Biochemist: The target is a GNAT family N-acetyltransferase from Alphaproteobacteria: MNAKVKTTAPNAVIEKVEALNDDELDELCDAAEKAILDGNGFGWLKAPSRTVLERYWRGVLLMPQRDLFVARLDGAVVGSSQLLRPPPNNEAQAHSAQITSFFIAPGARGFGLARGLIRLAEDIARDGGYRQIDLDMRASQQAAIQLAEGAGYQRWGTKPRYALVDGVYVDGYFYSKSLVAE

The starting minibinder is: MTREEAYEIAVKVLKKYFELDDDEDVYIYLSFSENDSRVYVFYPGGGKKSISLDKFLDLYYKEI

Predicted structure:
Amino acid sequence: MNAKVKTTAPNAVIEKVEALNDDELDELCDAAEKAILDGNGFGWLKAPSRTVLERYWRGVLLMPQRDLFVARLDGAVVGSSQLLRPPPNNEAQAHSAQITSFFIAPGARGFGLARGLIRLAEDIARDGGYRQIDLDMRASQQAAIQLAEGAGYQRWGTKPRYALVDGVYVDGYFYSKSLVAE
Amino acid sequence: MTREEAYEIAVKVLKKYFELDDDEDVYIYLSFSENDSRVYVFYPGGGKKSISLDKFLDLYYKEI
Repeated sequence: MNAKVKTTAPNAVIEKVEALNDDELDELCDAAEKAILDGNGFGWLKAPSRTVLERYWRGVLLMPQRDLFVARLDGAVVGSSQLLRPPPNNEAQAHSAQITSFFIAPGARGFGLARGLIRLAEDIARDGGYRQIDLDMRASQQAAIQLAEGAGYQRWGTKPRYALVDGVYVDGYFYSKSLVAE
Repeated sequence: MTREEAYEIAVKVLKKYFELDDDEDVYIYLSFSENDSRVYVFYPGGGKKSISLDKFLDLYYKEI
């Protein structure tokens, strides 16, 4: 009678990766280009060349202070984030890690992927003995602000002229969250 | 190749490029930048040295 009603929700997976094959790297670059063009570039205002994007993630995978996470829908990479550990030469700040390089392709929003990326980074940081986790974004990125605050992050700072976007300076918001019970 | 093995090769490449002793205790670090991402080599007492990400990767991939 109604064969068109049944749909299967896409399979959403968040995972830490140690390597990317060429197809996965290609998907990651495609997702990043879409996010940058939608105005959610995590440091890029315009999509750089494919070679620049590929080399960036190849470099990330060689850096022991960076864990790379990917978000997949039905096996395809559609988003990413990183956990950045503090440099080992500052013992006073060794307790804190940072989420960075965070994005979801526009067509992949609404499946809990962004929340999943944050949760995995927090779990890995907690298991690694970190007591605090930080993130920052442009003050204009309302969805990122709502996501961070909804995940229990608290704003501790505003940096003026954090980004220059299409000739206009935008403030940056800095957030932190405790990974341990007080 | 494991990520740890890849890191060991990366360190060797950078030590050769910067003429550091094999036993030098170094730490490498990627600094993200829109136009000039850089790989830093930090070592106690010596400050830091850097190389562009592109040049580093060219050297790394010649080695493996």

Structural biologist: All the structures and binding effects we discuss are computed predictions, not measurements.

Biochemist: What do the binder mutations Y7N and D58E do?

Structural biologist: The pair is predicted to bind better and becomes the working design. In the first helix, Asn7 rests against the target's Pro64, as the larger tyrosine did. In the second, Glu58 gives up the salt bridge that aspartate made with the target's Arg55, while binder Asp54 gains packing there. That bridge seems dispensable, though neither mutation can be credited alone.

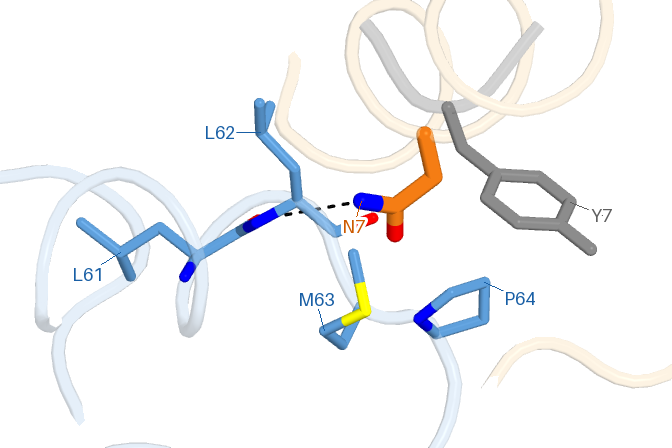
Y7N near the target's Leu61 to Pro64, with the old side chain gray, the new one orange and target residues blue. In every panel, a dashed line is a polar contact in that particular model; the text counts only contacts that most of the models share.

Biochemist: How about L53R with Y61L?

Structural biologist: They are predicted to be severely damaging. Leu53 and Tyr61, in the second helix, lay against the target's Arg55 and Arg58. An arginine facing Arg55 might be repelled, but the model cannot place this binder reliably, so that is conjecture.

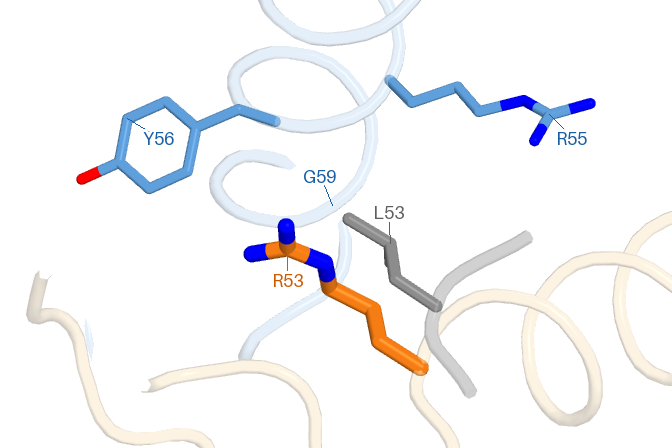
L53R with the target's Arg55, Tyr56 and Gly59.

Biochemist: And I28K plus L30I, in the first strand?

Structural biologist: Computed binding goes down sharply. Lys28 gains a backbone hydrogen bond to the target's Gln65 but leaves Met63. Ile30 still reaches Met63, yet loses leucine's packing on the target's Tyr56 and Val60 and its backbone bond to Arg66. Both a charge and a branch near the backbone may fit this hydrophobic patch poorly.

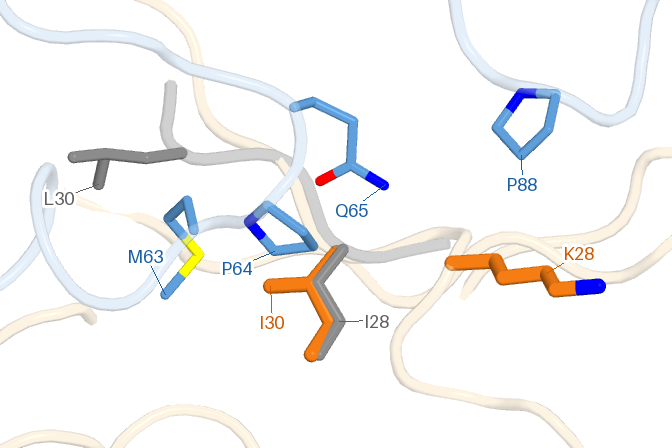
L30I and I28K near the target's Met63, Pro64 and Gln65, with the old binder laid onto the new pose.

Biochemist: What happens with A6K and E34K?

Structural biologist: That variant is predicted to bind worse. Ala6, in the first helix, only grazed the target; Lys6 forms a salt bridge with its Glu18 and packs against Leu61 and Leu62. However, binder Arg3 loses its hold on Glu18 and Leu61 and ends up near the target's Arg85, a like charge. Lys34 also gives up the loop's packing on the target's Trp44 and hydrogen bond to the Leu45 backbone. The new contacts may cost more than they bring.

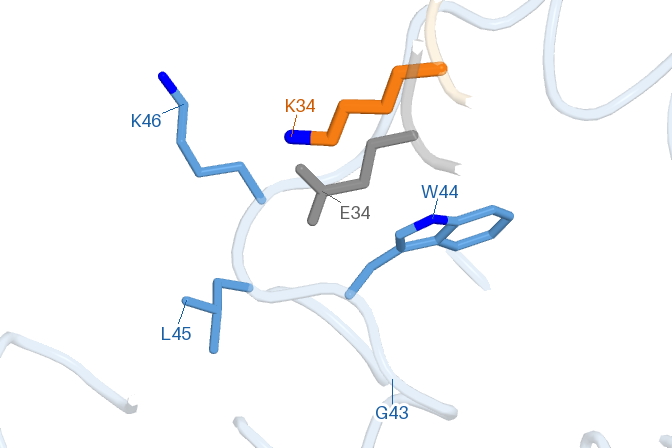
E34K beside the target's Trp44, Leu45 and Lys46.

Biochemist: What about E34P on its own?

Structural biologist: It is predicted to stabilize the complex, and joins the working design. Proline keeps the contact with the target's Trp44 without glutamate's hydrogen bond to Leu45. Its ring suits an aromatic surface and may stiffen the loop.

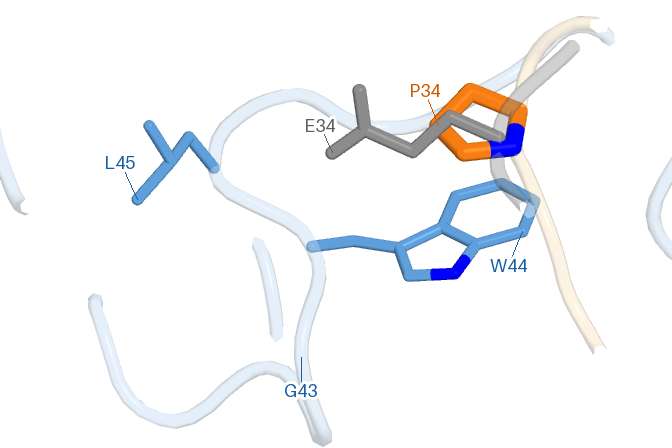
E34P with the target's Gly43, Trp44 and Leu45.

Biochemist: Then V11R and V39M?

Structural biologist: By the model, this version is much less likely to bind. Val11, in the first helix, brushed the target's Pro64, and arginine finds no lasting partner. Met39, in the second strand, meets the target's Met63 as valine did. Binder Asn7 and Tyr27 lose hydrogen bonds, so perhaps the longer side chains disturb the binder's own packing.

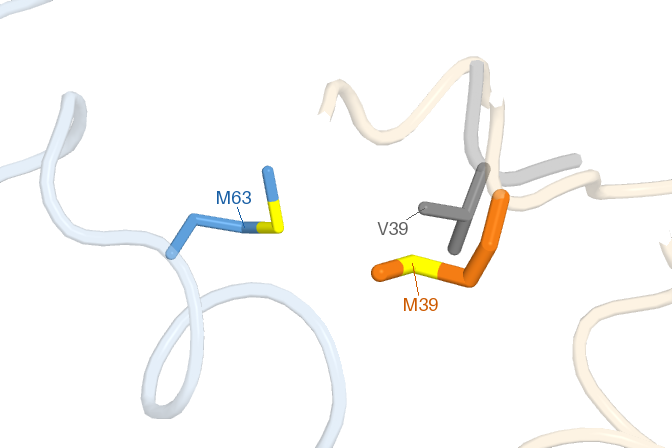
V39M and the target's Met63.

Biochemist: How does F32L fare?

Structural biologist: Computed binding goes down. From its loop, Phe32 touched the target's Phe42, Trp44 and Tyr56, whereas leucine reaches only Tyr56. A broad, flat ring probably suits this aromatic cluster better.

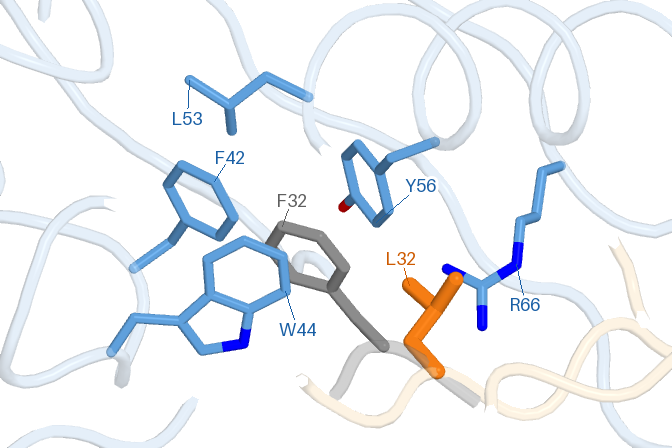
F32L among the target's Phe42, Trp44 and Tyr56.

Biochemist: And P34W?

Structural biologist: It is predicted to destabilize the complex greatly. Tryptophan retains the contact with the target's Trp44 and adds Lys46, so the contacts don't explain the drop. The loop may prefer proline's compact, constrained shape.

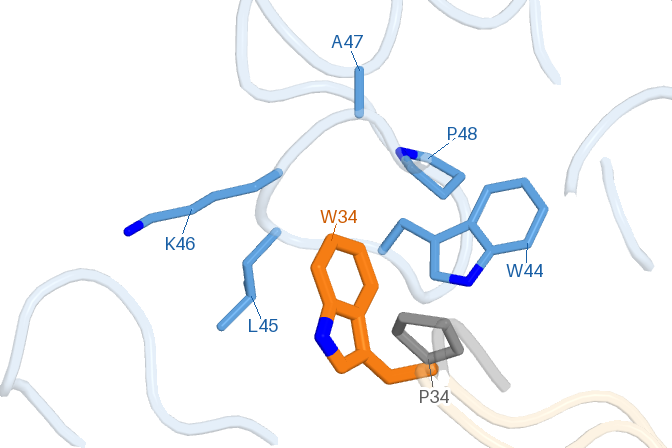
P34W along the target's Trp44 to Pro48.

Biochemist: What does L30T do?

Structural biologist: The design is predicted to bind far worse. Leu30 covered the target's Tyr56, Gly59, Val60 and Met63, with a backbone bond to Arg66; threonine keeps only Met63. Isoleucine showed the same retreat, and both branch close to the backbone, so leucine's shape and reach appear to matter.

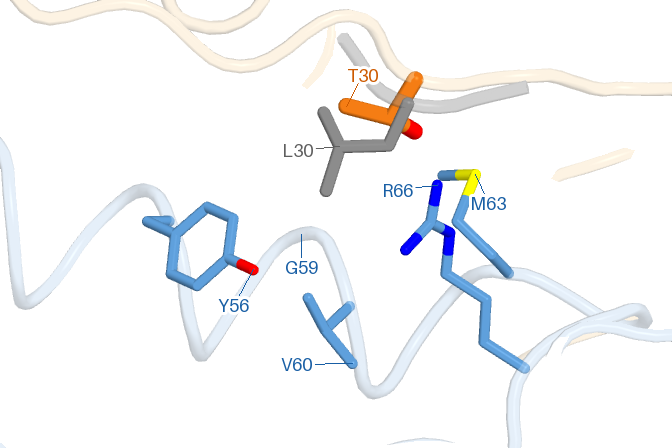
L30T with the target's Tyr56, Gly59, Val60, Met63 and Arg66.

Biochemist: Take Y27L together with P34V.

Structural biologist: The combination is predicted to be damaging. Leu27, in the first strand, still touches the target's Gln65, Pro87 and Pro88, but lacks tyrosine's contact with Pro86 and hydrogen bond to the Arg85 backbone. Val34 stays on the target's Trp44, without proline's rigidity. Either change could be responsible.

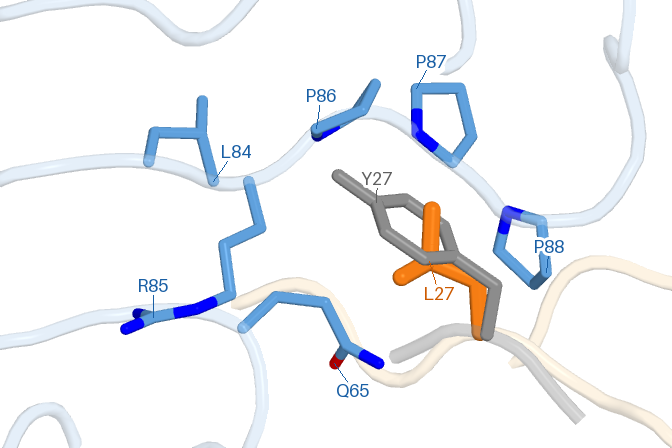
Y27L beside the target's Gln65 and Leu84 to Pro88.

Biochemist: What comes of I28T and L53W?

Structural biologist: Computed binding falls steeply. Like lysine earlier, Thr28 trades packing on the target's Met63 for a backbone bond to Gln65. Trp53 extends beyond the target's Arg55 to Gly59 and Leu62, but binder Leu30, Asp54 and Leu57 all lose packing. The bulky ring may crowd its neighbors, though this round cannot separate the two mutations.

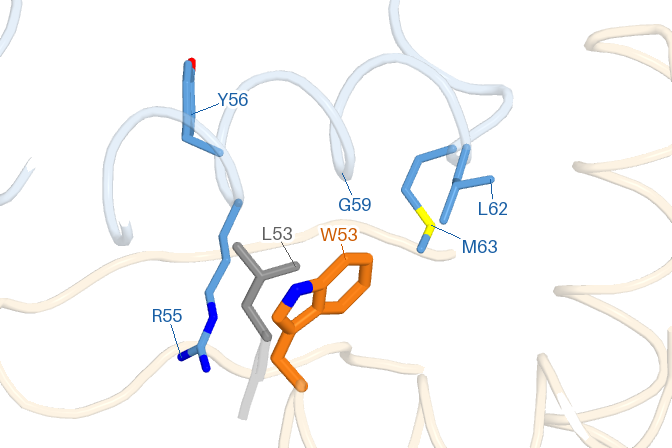
L53W near the target's Arg55, Gly59 and Leu62.

Biochemist: And S33F with Y60W?

Structural biologist: They make the binder much less likely to bind, by the model. Ser33, in the loop, skimmed the target's Trp44, while phenylalanine makes no stable contact. Trp60, in the second helix, sits on the target's Leu62 as tyrosine did. Binder Tyr27 loses the target's Arg85 and Pro86, but the size of the drop is hard to explain.

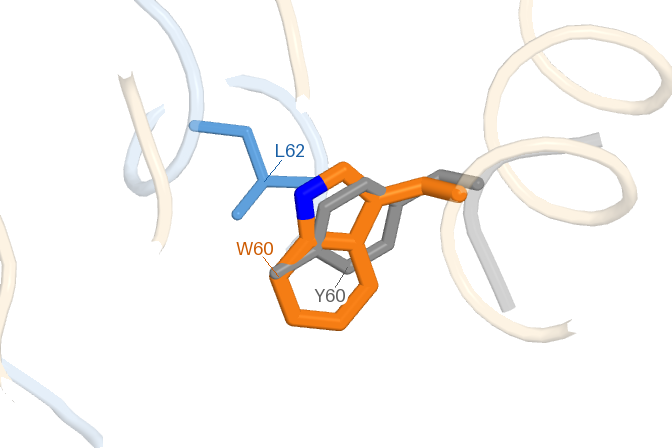
Y60W and the target's Leu62.

Biochemist: What about Y29F and F56Y?

Structural biologist: This pair is predicted to bind far worse. Tyr29, in the first strand, lightly touched the target's Arg66 and Leu84, and Phe56, in the second helix, lay on its Leu62 and Met63. Burying a hydroxyl there could be costly, but there is no trustworthy model of the complex to check.

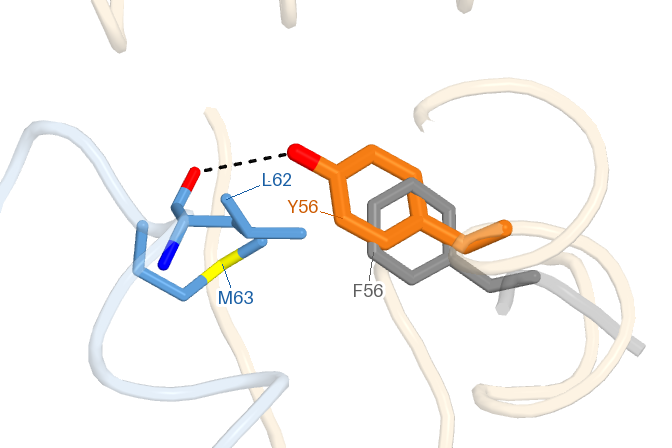
F56Y with the target's Leu62 and Met63.

Biochemist: How does R3V turn out?

Structural biologist: It is predicted to be highly damaging. From the first helix, Arg3 donated hydrogen bonds to the backbone of the target's Leu61, Met63 and Arg66, around the end of a helix. Valine's side chain cannot do that and merely touches the target's Glu18. Arginine's length and donors likely make it an anchor.

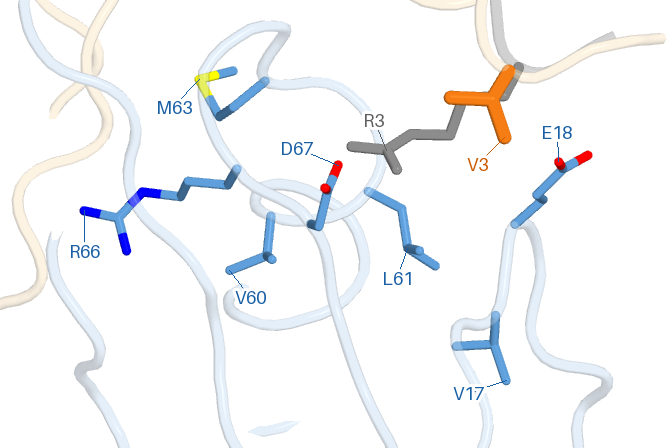
R3V with the target's Glu18, Leu61, Met63 and Arg66.

Biochemist: And I28L plus N35E?

Structural biologist: Computed binding goes up, and both enter the working design. Leu28 keeps the packing on the target's Met63 that lysine and threonine lost, while adding Pro64 and the backbone bond to Gln65. Loop position 35 has no persistent target contact either way, and binder Asn7 loses hydrogen bonds. Leucine is the more plausible cause, but it isn't isolated.

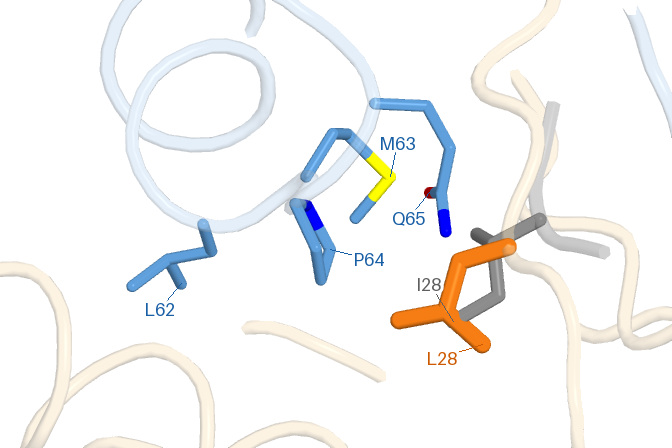
I28L beside the target's Met63, Pro64 and Gln65.

Biochemist: What do D21P and F32I give?

Structural biologist: They are predicted to destabilize the complex. Loop position 21 stays clear of the target. Ile32 keeps phenylalanine's contacts with the target's Val52 and Tyr56 and adds Trp44, but binder Arg3 loses its salt bridge to the target's Asp67. As with leucine, the missing aromatic ring may matter, although the proline could also contribute.

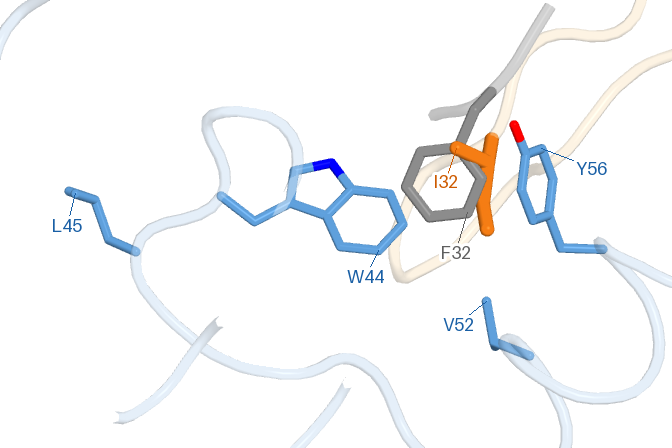
F32I among the target's Trp44, Val52 and Tyr56.

Biochemist: Which design comes out best overall?

Structural biologist: The one carrying Y7N, I28L, E34P, N35E and D58E. It is predicted to bind far better than the start, with a confidently modelled interface: MTREEANEIAVKVLKKYFELDDDEDVYLYLSFSPEDSRVYVFYPGGGKKSISLDKFLELYYKEI

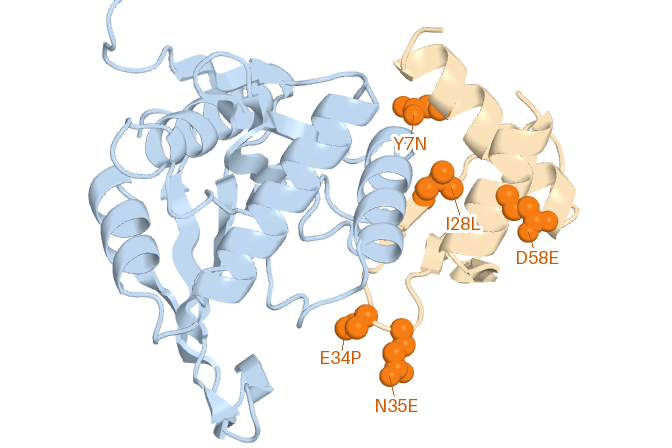
The final complex, with the target pale blue, the binder pale orange and side chains that differ from the start as orange spheres.

Biochemist: So what does this target want from a binder?

Structural biologist: The predictions favor hydrophobic cover for the target's stretch from Tyr56 to Pro64, especially Met63, supplied by binder Leu28, Leu30, Val39, Phe56 and Tyr60. Around that, they favor arginine at binder position 3 for the target's backbone and Asp67, tyrosine at 27 for its proline-rich loop, phenylalanine at 32 against its Tyr56, and proline at 34. Binder Leu53, Asp54 and Leu57 meet the target's Arg55.

They disfavor shortening Arg3, putting threonine at 30, leucine at 32 or tryptophan at 34. Less certainly, since these came in paired mutations, they disfavor polar side chains at 28 and 56, and positive charge or bulk at 53. Extra contacts alone are no guarantee of better predicted binding.